Student: A phenylalanine in one of the target's loops has several binder side chains gathered around it. What are these proteins?

Tutor: The target is a metallopeptidase family protein from a Verrucomicrobiota bacterium, and the partner is a 74-residue minibinder. Nothing here is measured: all structures and effects on binding are computed.

Student: Here is the target: MKTDLHRLAAESVRHIRSRLPAELRSASEPVVTLYQDVPDPAVLQQGFEPDLLGLFEGASRMEADPISSDSPPRIILYLENLWNLAGGDPKIFAEEVRTTYLHELGHFLGFDEDDLMMRNLD

And the starting binder: MRELRRKLSIQAEFIAAIDDPGIKSHFLEMFAKRLAELGITDEESERLIAGFSPETREEFRAYYRGFQELERRR

Predicted complex (target, then binder):
Amino acid sequence: MKTDLHRLAAESVRHIRSRLPAELRSASEPVVTLYQDVPDPAVLQQGFEPDLLGLFEGASRMEADPISSDSPPRIILYLENLWNLAGGDPKIFAEEVRTTYLHELGHFLGFDEDDLMMRNLD
Amino acid sequence: MRELRRKLSIQAEFIAAIDDPGIKSHFLEMFAKRLAELGITDEESERLIAGFSPETREEFRAYYRGFQELERRR
């Protein structure tokens, strides 16, 4: 079951990335995608909700120095939370993965939610 | 300067590539706010959004004019 969710999510992310314009795909190439079941305790201690769908960690493209980064930028997708949101429907799951991935990718690209709507879109 | 324009162009391309109207609107609002804060001219903003659908361009303009007004009051 968990292996199937990882494969479905990875396929969805690969599909999304293949549809990105070439310059955007190249610009986001450094971003690592990670797959977890649910947020770990360290993330919860930062104040995130247990049903969090995704998280961007690391320096955004606007802030990043490509040479000096010790931790690569990363998007974490929380697959059990996404599956629960999708009600066990694989098509809806793929759609929720797409939505969440694009939202977190926006953070890497320098869209700053701190000024507008912190944590409100998820 | 060239780096800023390139970053803004990439952000515009990202918005244009979004199919979901809610996600698109969310990033569009943030983009409009950022351009107003930077003092981007109306002419330059129109060049950045030239690739948007007519509906998305109108939505951008509504956000952008609102944020421009707020910047003038500062």
């Amino acid at each position: 079951m968990k292996t199937d969710l990882h494969r479905l999510a990875a396929e969805s992310v690969r599909h999304i990335r293949s549809r990105l314009p070439a310059e955007l795909r190249s610009a986001s190439e450094p971003v690592v995608t990670l797959y977890q079941d649910v947020p770990d305790p360290a993330v919860l201690q930062q104040g995130f909700e247990p049903d969090l769908l995704g998280l961007f960690e690391g320096a955004s493209r606007m802030e990043a120095d490509p040479i000096s980064s010790d931790s690569p930028p990363r998007i974490i997708l929380y697959l059990e939370n996404l599956w629960n949101l999708a009600g066990g429907d694989p098509k809806i799951f793929a759609e929720e993965v797409r939505t969440t991935y694009l939202h977190e990718l926006g953070h890497f690209l320098g869209f700053d939610e701190d000024d507008l709507m912190m944590r409100n879109l998820d | 300067m060239r780096e800023l324009r390139r970053k803004l162009s990439i952000q515009a391309e990202f918005i244009a590539a979004i199919d979901d109207p809610g996600i698109k609107s969310h990033f569009l609002e943030m983009f409009a706010k950022r351009l107003a804060e930077l003092g981007i001219t109306d002419e330059e903003s129109e060049r950045l959004i030239a690739g948007f659908s007519p509906e998305t361009r109108e939505e951008f303009r509504a956000y952008y004019r609102g944020f421009q007004e707020l910047e003038r009051r500062r």

So that phenylalanine is the target's Phe111. What do Lys7Met and Glu13Gln, in the binder's first helix, do together?

Tutor: Predicted binding becomes stronger. Met7 keeps the lysine's contact with the target's Met62 and adds Arg61. Glu13 sits near the target's like-charged Glu23, whereas Gln13 hydrogen-bonds to it. Relieving repulsion may help, though neither substitution is tested alone. Both carry forward.

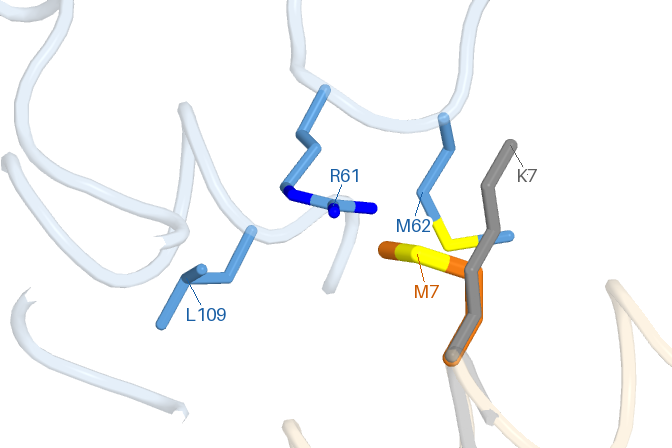
Lys7Met near Arg61, Met62 and Leu109, with the old side chain gray, the new one orange and target residues blue. Throughout, dashed lines are the polar contacts of just the one model drawn; the text counts only contacts that most of the models share.

Student: Does binding go up, down or stay flat with Gln13His plus Met30His, the latter in the second helix?

Tutor: Down, in the prediction. Gln13 bonds to Glu23 and Met30 rests on the target's Phe111 and Asp112, but the variant cannot be placed reliably, so neither histidine can be singled out.

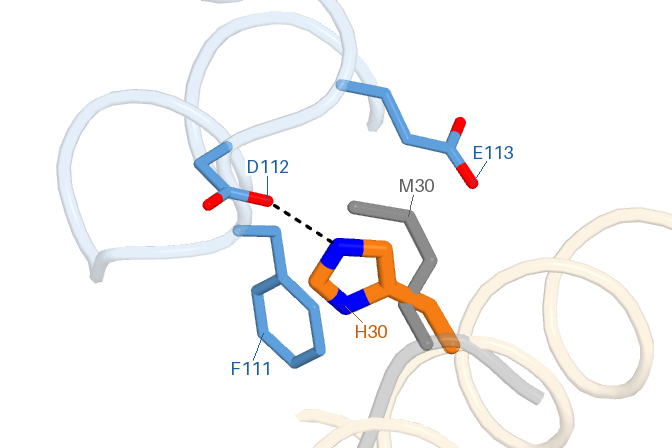
Met30His beside the target's Phe111, Asp112 and Glu113.

Student: Does Ala17Arg, in the first helix, retain less affinity than the best design so far?

Tutor: Yes, it is predicted to retain less. Alanine just grazes the target's Leu20 and Pro21. Arginine forms a salt bridge with Glu23, but the binder sits differently, perhaps because the long side chain doesn't fit the original arrangement.

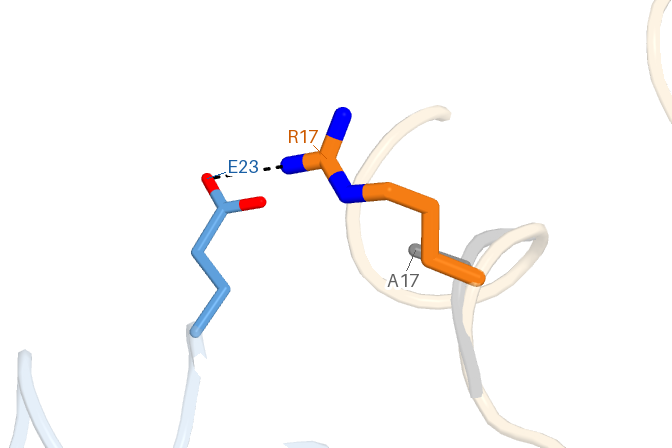
Ala17Arg and the target's Glu23, with the old binder laid onto the new pose.

Student: Do Met30Arg and Phe31Trp, in the second helix, make a better or worse binder?

Tutor: A worse one, as modelled. Both original residues lie against Phe111. Arg30 still does, and hydrogen-bonds to its backbone, but Trp31 hardly reaches it and the binder shifts. The new bond may not repay the disturbed packing.

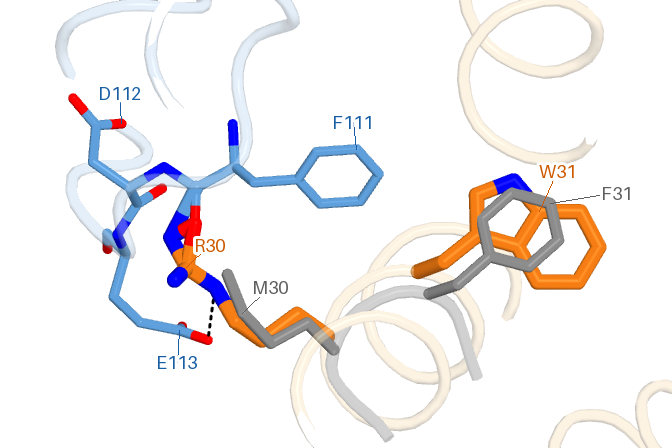
Met30Arg and Phe31Trp near the target's Phe111, Asp112 and Glu113.

Student: Is Phe14Val, in the first helix, a stronger binder?

Tutor: No, it is predicted to be weaker. Phe14 fills a hydrophobic pocket formed by the target's Leu24, Leu102, Leu105, Gly106, Leu109 and Phe111. With valine, no trustworthy arrangement emerges. It may be too short, and branching next to the backbone suits helices poorly.

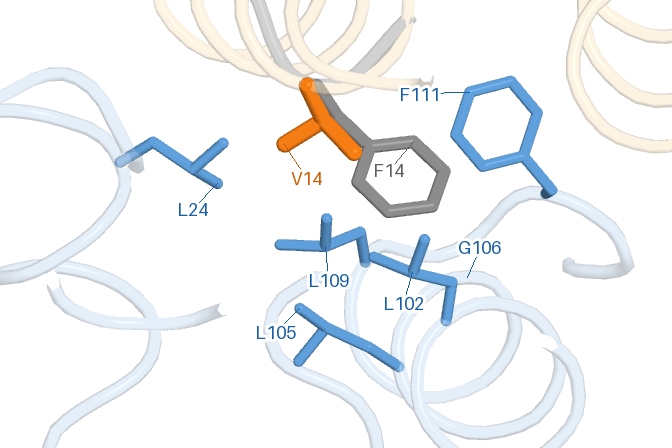
Phe14Val among Leu24, Leu102, Leu105, Gly106, Leu109 and Phe111, with the variant laid onto the earlier pose.

Student: What follows from Ile23Leu in the binder's second helix?

Tutor: Computed binding becomes stronger. Isoleucine touches the target's Thr99, while leucine lies against Leu102 and His103. The two are the same size, so shape is the likely difference. Leu23 stays.

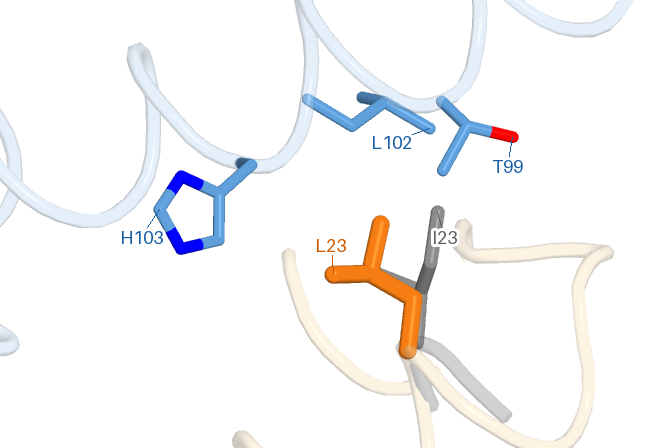
Ile23Leu near the target's Thr99, Leu102 and His103.

Student: Up, down or flat for Ile15Trp in the first helix?

Tutor: Sharply down, by prediction. Ile15 nestles against Phe111, and the tryptophan variant finds no convincing placement. Its double ring is probably too bulky there.

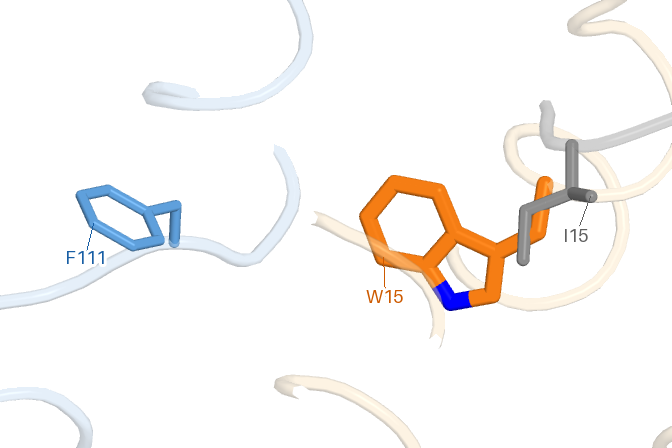
Ile15Trp beside the target's Phe111.

Student: Is affinity lost with Ile18Val, in the binder's loop, plus Met30Ala?

Tutor: Probably, though this prediction is uncertain. Ile18 has no consistent target contact, and Val18 only brushes Leu102. Ala30 scarcely reaches Phe111 and Asp112, where methionine packs. That loss could matter, but the substitutions aren't separated.

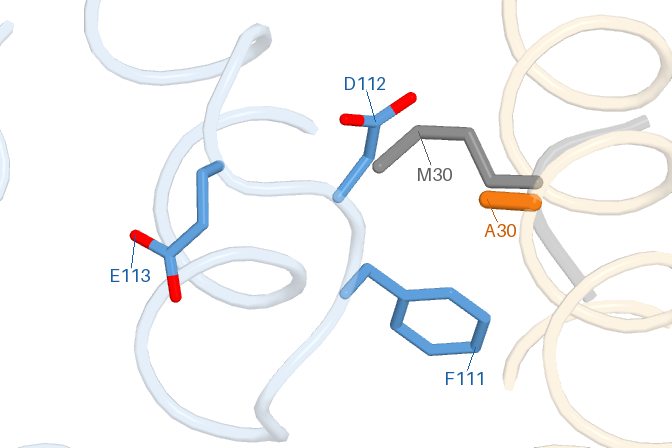
Met30Ala near the target's Phe111, Asp112 and Glu113.

Student: Better or worse with Leu23Tyr in the binder?

Tutor: Much worse, as modelled. Tyrosine keeps His103 but trades Leu102 for Thr99, even as the binder's Ile10 gains the target's Leu24. Like isoleucine, it meets Thr99 and misses Leu102, suggesting that leucine's shape fits this spot better.

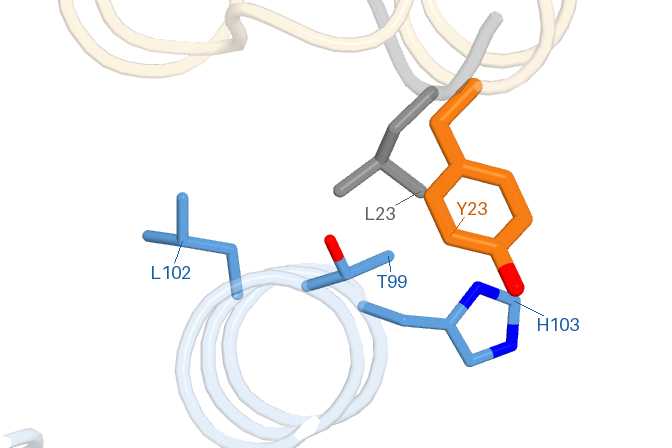
Leu23Tyr near the target's Thr99, Leu102 and His103.

Student: Do Met7Arg and Gln13Ala give a stronger binder?

Tutor: No, a far weaker one is predicted. Arg7 still touches Met62, but brings positive charge near the target's Arg61. Ala13 gives up the hydrogen bond to Glu23, and the binder's Ile10 loses the target's Ala27. This step cannot apportion the damage.

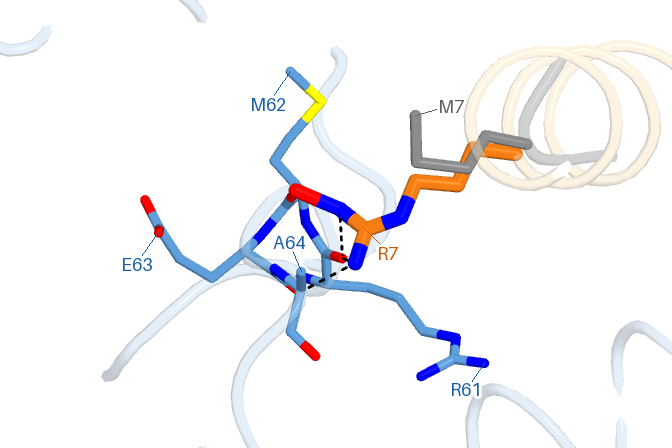
Met7Arg near the target's Arg61, Met62, Glu63 and Ala64.

Student: What happens with Gln11Leu, in the first helix, and Phe31Met?

Tutor: Predicted binding becomes much weaker. Both positions still contact Phe111, and Gln13 gains Pro21. However, Gln11 hydrogen-bonds to the backbone of the target's Leu109, while leucine can only lean on that residue. The missing bond is a plausible cause, though Met31 may contribute.

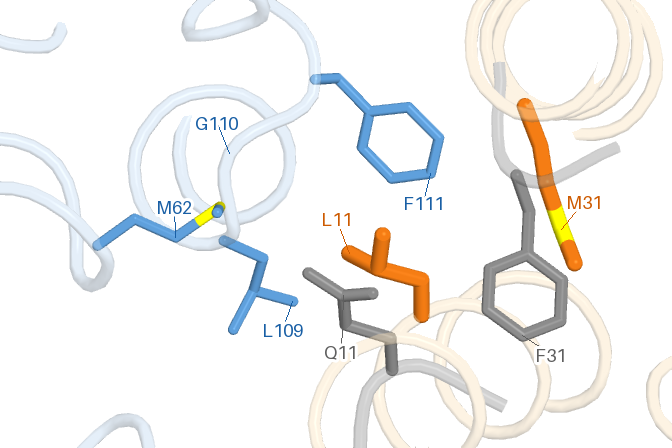
Gln11Leu and Phe31Met near the target's Met62, Leu109, Gly110 and Phe111.

Student: Up, down or flat for Gln13Val?

Tutor: About flat, in the prediction. Valine cannot make the hydrogen bond to Glu23, but it packs against that residue and Pro21, which seems to compensate. The best design so far keeps Gln13.

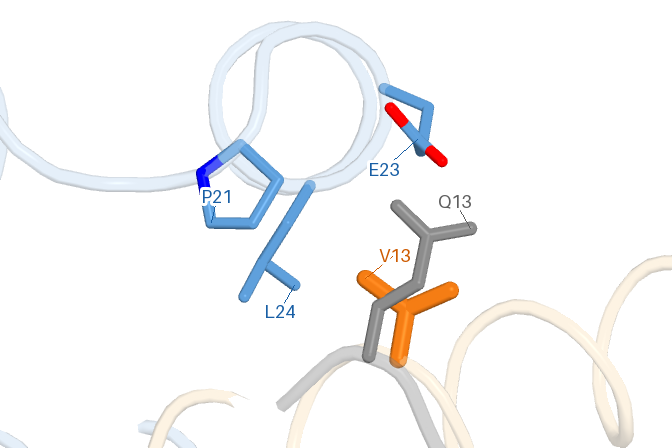
Gln13Val near the target's Pro21, Glu23 and Leu24.

Student: Does the binder retain less affinity with Arg6Trp and Gln11Asn, both in the first helix?

Tutor: Yes, less is expected. Arg6 only skims Glu23, whereas Trp6 hydrogen-bonds to it and touches Ala27; Ile10 also gains Leu24. The shorter Asn11 keeps Phe111 but loses the bond to Leu109's backbone. That again points to glutamine, although neither substitution at position 11 comes alone.

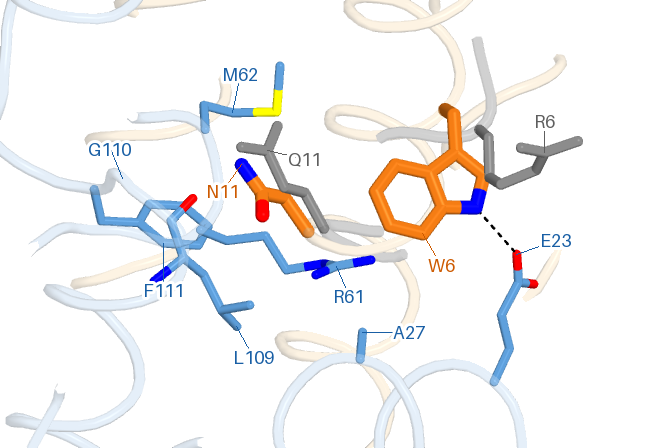
Gln11Asn and Arg6Trp near the target's Glu23, Ala27, Arg61, Leu109 and Phe111.

Student: Is Phe27Leu, in the second helix, better or worse?

Tutor: Far worse, as computed. The ring spans the target's His103, Gly106 and Phe111. Leucine keeps only Phe111 of these and picks up Asp115. Glycine has no side chain, leaving a hollow that a broad ring presumably covers better.

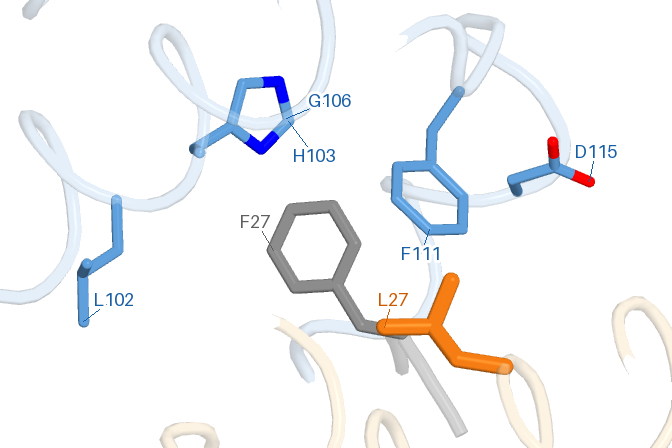
Phe27Leu near the target's Leu102, His103, Gly106, Phe111 and Asp115.

Student: Is Gln13Ala alone a stronger binder?

Tutor: No, it is predicted to be weaker. Alanine loses the Glu23 bond and only grazes Pro21 and Leu24, apparently lacking valine's compensating bulk. The drop is smaller than when Met7Arg accompanies it, suggesting that Arg7 carries its own cost.

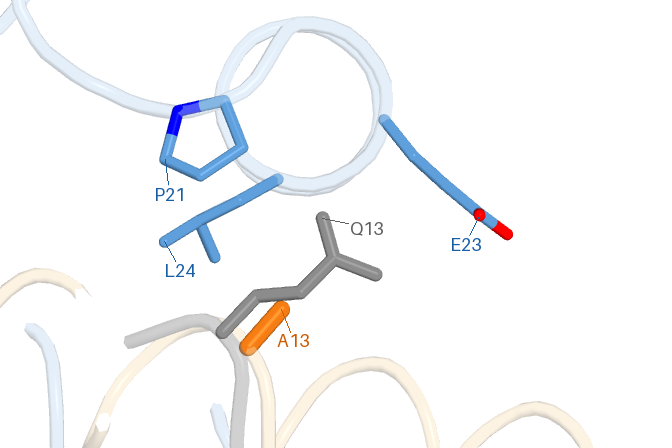
Gln13Ala near the target's Pro21, Glu23 and Leu24.

Student: What does Phe14Leu do?

Tutor: Modelled binding becomes stronger. Leucine keeps Leu102, Leu105, Leu109 and Phe111 while giving up Leu24 and Gly106. The binder's Ile10 gains Leu24 and Leu109, and Gln13 gains Pro21, though Phe31 leaves Phe111. Leucine reaches deeper than valine, yet may let the helix settle closer than the ring does. It carries forward.

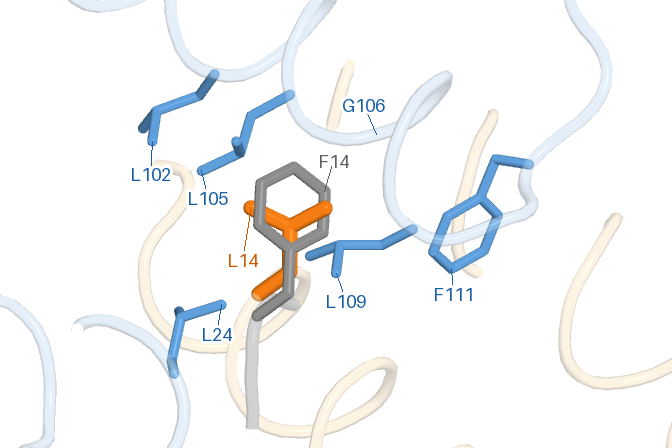
Phe14Leu among the target's Leu24, Leu102, Leu105, Gly106, Leu109 and Phe111.

Student: Up, down or flat for Leu14Ile?

Tutor: Far down, by prediction. Leucine's fit in the pocket gives way to no dependable placement. Isoleucine, like valine, branches next to the backbone, so the position seems to prefer the later branching of leucine or phenylalanine.

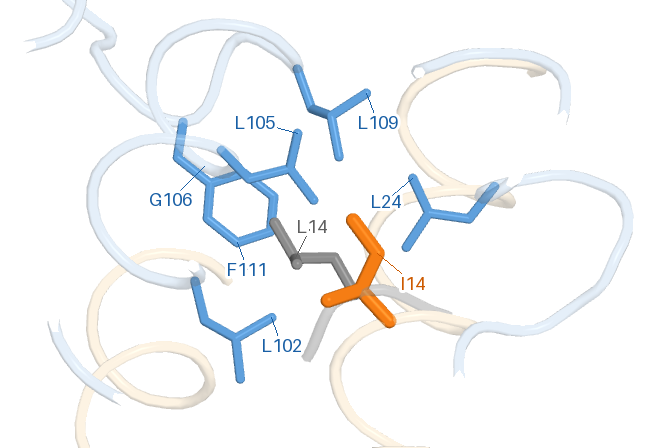
Leu14Ile among the target's Leu24, Leu102, Leu105, Gly106, Leu109 and Phe111.

Student: Which design is best overall?

Tutor: The one with Lys7Met, Glu13Gln, Phe14Leu and Ile23Leu, predicted to bind far better than the start, with a confidently modelled interface: MRELRRMLSIQAQLIAAIDDPGLKSHFLEMFAKRLAELGITDEESERLIAGFSPETREEFRAYYRGFQELERRR

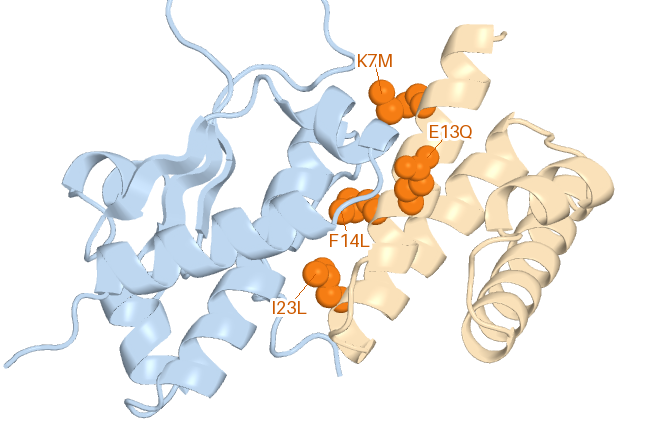
The final complex, with the target pale blue, the binder pale orange and side chains that differ from the start as orange spheres.

Student: So what does this target want from a binder?

Tutor: The predictions favor a well-fitted hydrophobic core. On the binder, that means leucine at 14 for the pocket, Ile10 alongside it, leucine at 23 against the target's His103, and phenylalanine at 27 over Gly106. Ile15 and Met30 help enclose the target's Phe111.

Around that core, they favor Gln11 bonding to Leu109's backbone, methionine at 7 beside Arg61 and Met62, and glutamine or valine at 13 beside the target's Glu23. The evidence for positions 7, 11 and 30 comes only from paired substitutions.

They disfavor valine or isoleucine at 14, leucine at 27, alanine at 13, bulky replacements at 15, 17 and 23, and probably like charges facing Arg61 or Glu23.